Scientist: The target is a Roadblock/LAMTOR2 domain-containing protein, or possibly one domain of it, from a Candidatus Helarchaeota archaeon. The nanobody faces a site made of a helix near the N-terminus and neighboring strands and loops.

The target sequence is: MSYDDLVNNIMTQNPSITAIAIESNGSIIYQTSNWDLSGDLSSVIGIWSSSQGGGSLNIQGIKYICLEVIPERLIATNVKGQGHIVAFKGNSGNRIITYVSPDGDTRGALAVLTELAAYF

The starting nanobody is: QVQLVESGGGLVQAGGSLRLSCGASGTNIAAYSMGWYRQASGKQRELVASISRLGSTEYADSVKGRFTISRDNAKNTVYLQMNSLKPEDTAVYYCKASQYIGPRTIEYWGQGTQVTVSS

Colleague: All the structures are computed, and every binding outcome is inferred from them without measurement. Numbering runs sequentially along each chain, with no antibody scheme.

Scientist: Take G102Q in the nanobody's CDR3. The glycine backbone hydrogen-bonds to target Y99. Is this candidate predicted to bind tighter or looser?

Colleague: Much looser. The model cannot place the nanobody reliably, so there are no new contacts to interpret. The loop may need glycine's small size or flexibility.

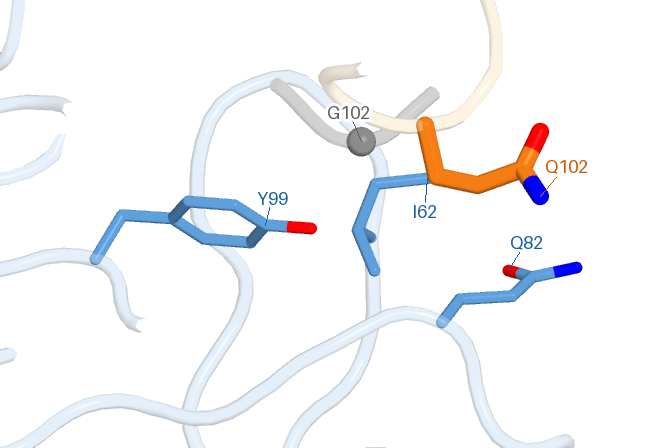
G102Q near target I62, Q82 and Y99, with the old side chain gray, the new one orange and target residues blue. Here and below, any dashes link polar atoms that lie close in one sampled model; the discussion ignores those that don't recur across predictions.

Scientist: In CDR1, N28 hydrogen-bonds to target N8 and T12 on the helix. Does N28F make a stronger or weaker binder in the model?

Colleague: A far stronger one. The ring lies against target D4, V7, N8 and M11, while binder A30 and A31 also reach M11. Burying nonpolar helix surface probably pays better than hydrogen bonds that compete with water. The N28F candidate becomes the parent sequence, the one to beat and build on.

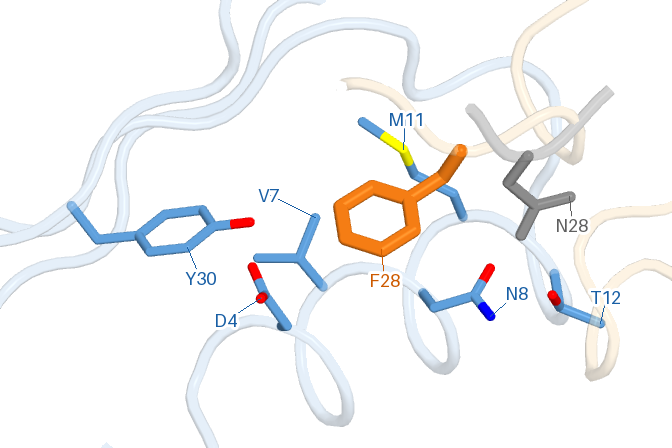
N28F beside target D4, V7, N8, M11, T12 and Y30.

Scientist: With F28 present, the G102 backbone still bonds to target Y99. Is G102Q a weaker or stronger partner here?

Colleague: Far weaker, the prediction says. Glutamine rests against target Q82, but the Y99 bond goes. Binder P103 also leaves target I62, and binder R104 loses its bond to the target N34 backbone. A side chain here seems to displace the loop.

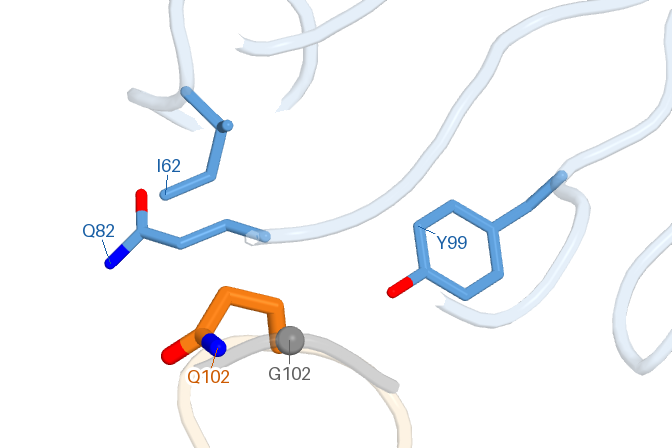
G102Q with target I62, Q82 and Y99.

Scientist: CDR1's A31 touches target M11 and T18. What would you anticipate from A31V?

Colleague: A predicted decline. Valine adds target P15, but binder F28 loses target D4 and V7, and binder A30 loses M11. The branched side chain probably nudges CDR1 off the helix.

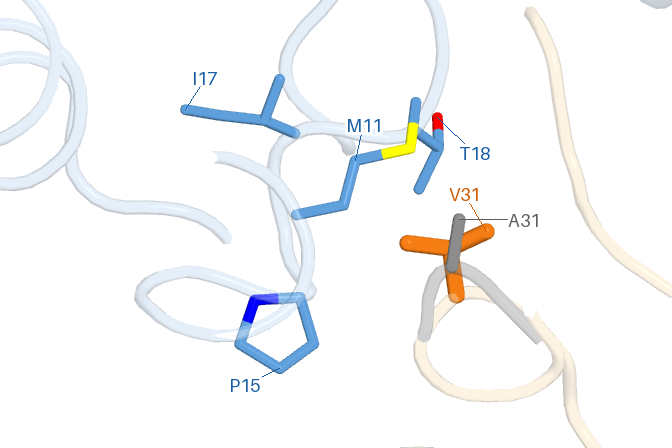
A31V among target M11, P15, I17 and T18.

Scientist: G26, also in CDR1, only grazes target S33. Does G26L help, hurt or do nothing?

Colleague: It hurts predicted binding. Leucine likewise just grazes S33. In CDR3, Q99 gains contact with target T18 and I101 loses target N34, but these shifts don't clearly explain the decline.

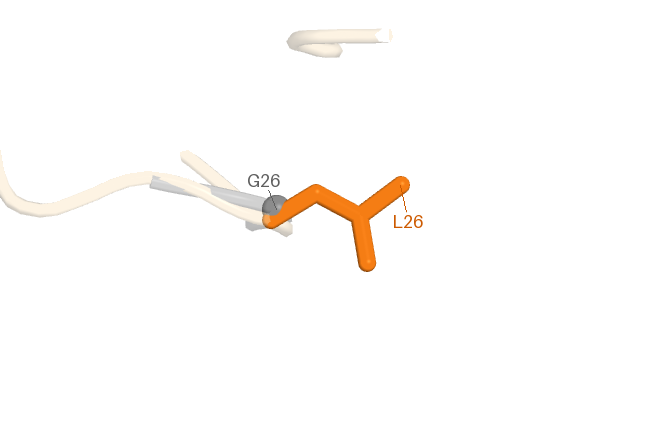
G26L, with no target residue close enough to draw.

Scientist: L54 in CDR2 leans on target P15. Would L54P beat the parent sequence?

Colleague: Probably not; they are predicted to be about even. Proline keeps the P15 contact, though binder F28 loses target M11 and binder R104 loses its bond to target N34. Either nonpolar residue seems adequate, and the parent sequence keeps leucine.

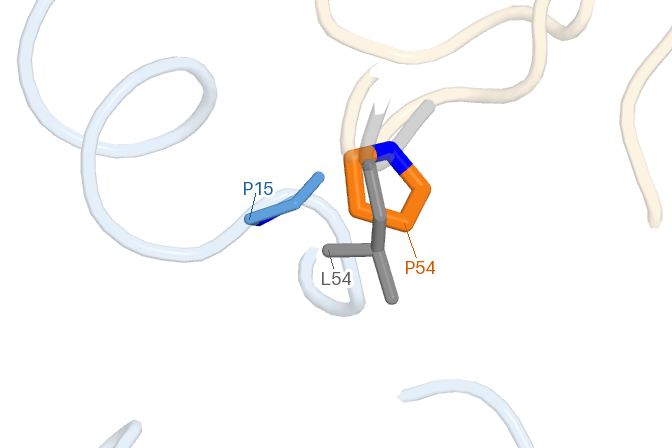
L54P next to target P15.

Scientist: CDR3's Q99 hydrogen-bonds to target N34. Is Q99T modelled as tighter or looser?

Colleague: Tighter. Threonine itself only brushes target T18 and N34. However, binder Y32 now bonds to N34 and binder I101 reaches target A19, while F28 loses target M11. The shorter side chain may let its neighbors settle in. Q99T joins the parent sequence.

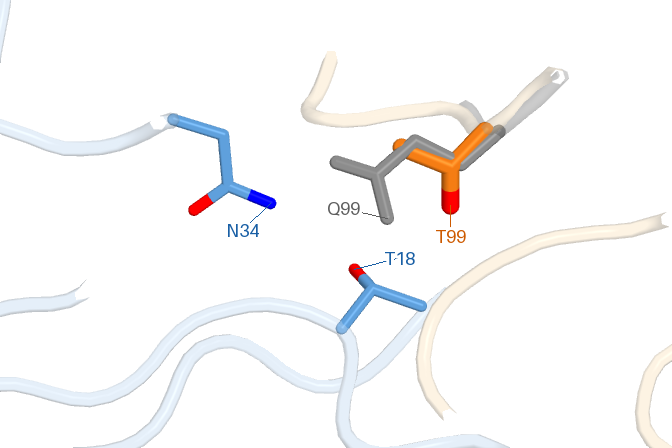
Q99T near target T18 and N34.

Scientist: I101 in CDR3 sits against target A19, N34 and Y99. Which describes I101V, a stronger binder or a weaker one?

Colleague: A stronger one, by prediction. Valine keeps those contacts and adds target T18 and W35, and binder Y100 now meets target Y99. Being one carbon smaller, it probably seats better in this pocket. The parent sequence takes on I101V.

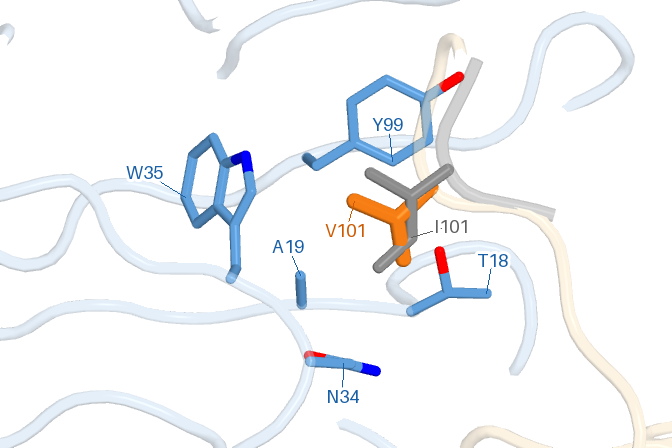
I101V among target T18, A19, N34, W35 and Y99.

Scientist: In this parent sequence, the G26 backbone hydrogen-bonds to target S33. Is G26K a weaker or stronger partner?

Colleague: Apparently neither, in the model. The backbone bond survives and the lysine side chain adds no contact, so it probably faces water, which may suit it better than leucine. Glycine stays.

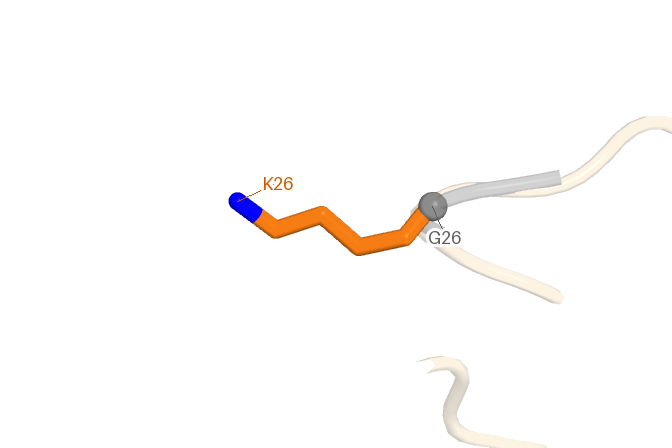
G26K, with no target residue within drawing range.

Scientist: CDR3's P103 rests on target I62. What do you expect from P103S?

Colleague: A large drop in predicted binding. Serine only skims target I62 and Q82. Binder R53 loses side-chain contact with target P15, binder Y100 leaves target Y99, and framework N73 loses its bond to target T12. Proline likely both covers I62 and holds the loop's shape.

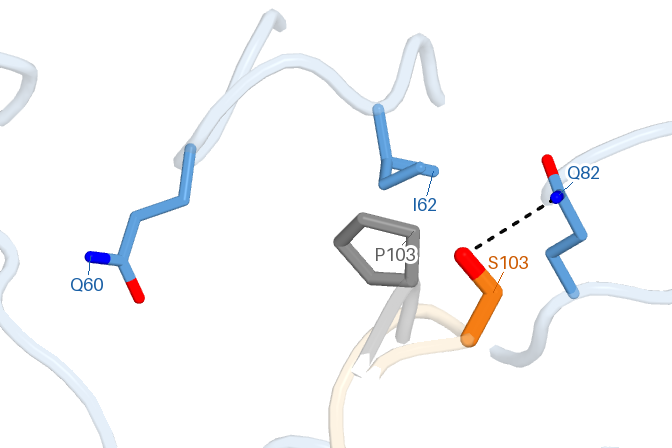
P103S near target Q60, I62 and Q82.

Scientist: Y100 in CDR3 lies against target Y99 and P102, with its backbone bonded to target T18. How do you rate Y100R?

Colleague: It is predicted to hurt. Arginine keeps T18 and P102 and gains a hydrogen bond to target Q82, but gives up Y99. Binder V101 also loses T18, and N73 its bond to target T12. The new polar contact seems a poor trade for an aromatic ring.

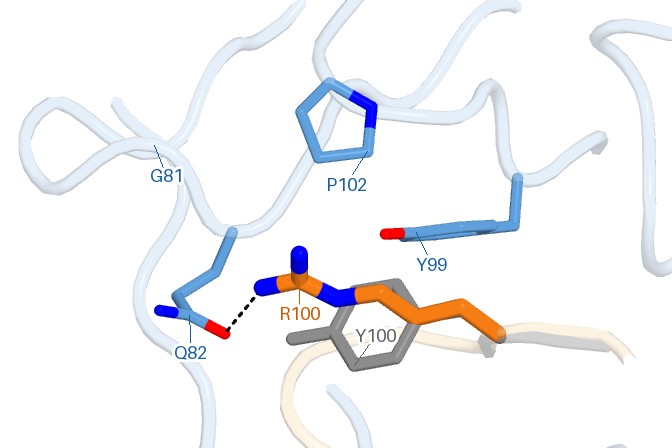
Y100R with target G81, Q82, Y99 and P102.

Scientist: I106, further along CDR3, contacts target N34. Would I106S outdo the parent sequence?

Colleague: Probably not; its predicted binding falls short. Serine hardly reaches N34, and binder R104 and N73 lose their bonds to target N34 and T12, respectively. Binder R53 gains a hydrogen bond to target S101 and a salt bridge to target D103, but these apparently cannot replace isoleucine's cover over N34.

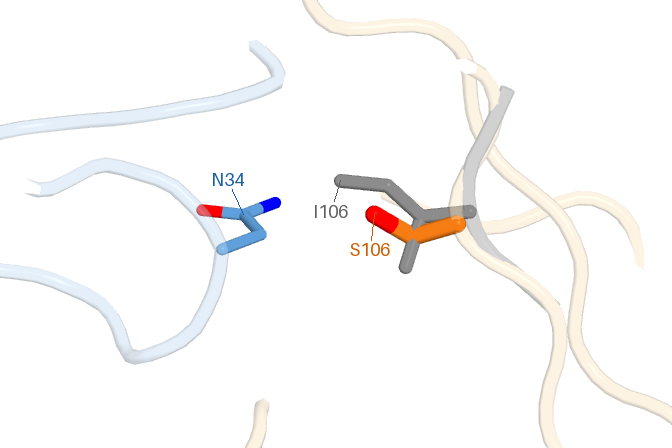
I106S beside target N34.

Scientist: R53 in CDR2 bonds to the backbone of target P15 and lies against both P15 and T18. Tighter or looser with R53F?

Colleague: Much looser, as computed. Phenylalanine keeps only the nonpolar contact with P15. Binder L54 loses P15 and N73 loses target T12, although F28 regains target M11. The rigid ring may fit poorly and push CDR2 aside.

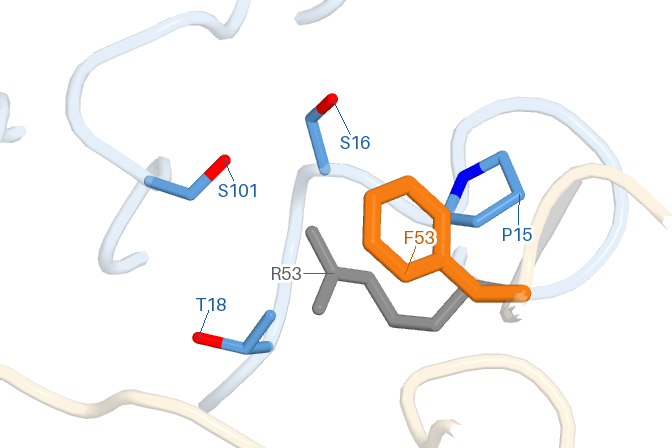
R53F near target P15, S16, T18 and S101.

Scientist: Binder F28 covers target D4, V7 and N8. Does reverting it with F28N give a stronger or weaker binder now?

Colleague: A weaker one, in the model. Asparagine bonds to target N8 and T12 and touches M11, but leaves D4 and V7. Binder N73 loses its bonds to N8 and T12, and R104 its bond to target Q60, while R53 gains a salt bridge to target D103. Covering the helix still seems preferable.

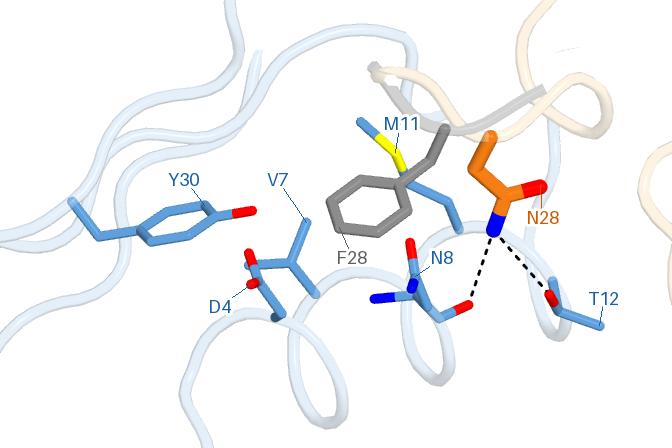
F28N beside target D4, V7, N8, M11, T12 and Y30.

Scientist: Back at binder R53, with its hold on target P15 and T18, is R53S a weaker or stronger partner?

Colleague: Apparently neither; predicted binding is about the same. Serine touches P15 without the hydrogen bond or the T18 contact, and binder N73 and R104 lose their bonds to target T12 and Q60. So those contacts look dispensable, and phenylalanine's trouble is more likely its shape than the missing arginine. R53 stays.

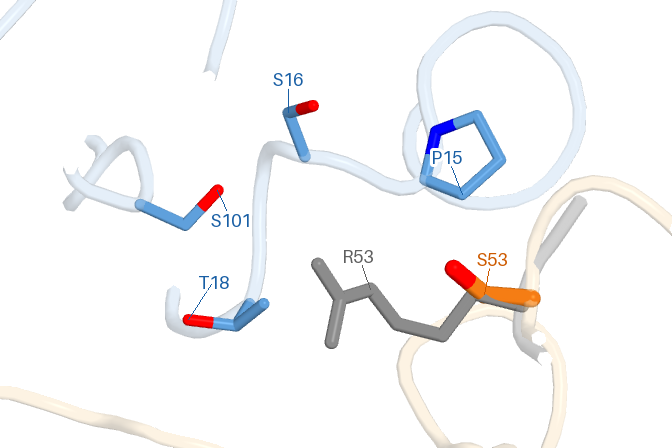
R53S near target P15, S16, T18 and S101.

Scientist: F28Y adds a hydroxyl to the binder ring lying on target D4, V7 and N8. What outcome do you anticipate?

Colleague: A decline in predicted binding. Tyrosine keeps those contacts, adds target M11 and hydrogen-bonds to target D4 and Y30. The binder's N73 and R104 bonds to target T12 and Q60 go, but they also go with R53S, so the contacts don't explain the result. Perhaps the hydroxyl is costly to pull out of water.

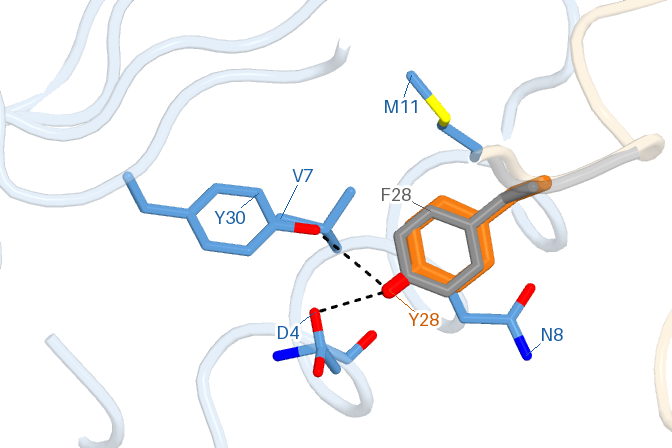
F28Y with target D4, V7, N8, M11 and Y30.

Scientist: Which design comes out best overall?

Colleague: The one carrying N28F, Q99T and I101V. It is predicted to bind far better than the starting nanobody, with a confidently modelled interface.

Its sequence is: QVQLVESGGGLVQAGGSLRLSCGASGTFIAAYSMGWYRQASGKQRELVASISRLGSTEYADSVKGRFTISRDNAKNTVYLQMNSLKPEDTAVYYCKASTYVGPRTIEYWGQGTQVTVSS

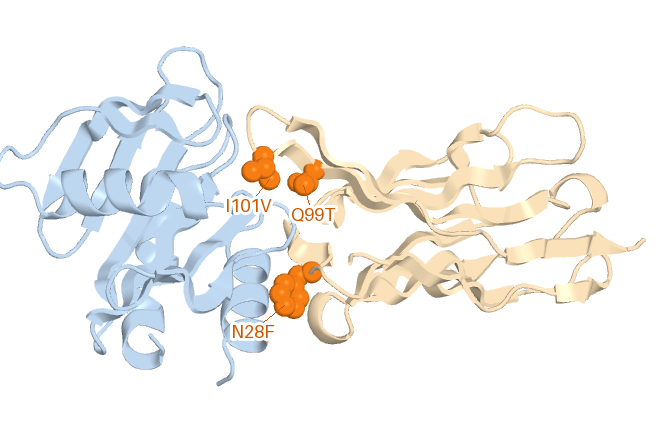
The final complex, with the target pale blue, the binder pale orange and the side chains that differ from the start as orange spheres.

Scientist: So what does this target want from a binder?

Colleague: The predictions favor close nonpolar fit in two places. On the target helix around D4, V7, N8 and M11, they favor phenylalanine at binder position 28, with a small alanine at 31. Around target T18, A19, N34, W35 and Y99, they favor a compact CDR3: threonine at 99, tyrosine at 100, valine at 101 and glycine at 102. Proline at 103 covers target I62, and isoleucine at 106 covers target N34.

Binder positions 26, 53 and 54 are more forgiving, accepting lysine, serine and proline, respectively, though leucine at 26 and especially phenylalanine at 53 fare worse. The predictions argue against adding bulk at 31 or 102, putting serine at 103 or 106, and trading a well-seated ring at 28 or 100 for extra hydrogen bonds.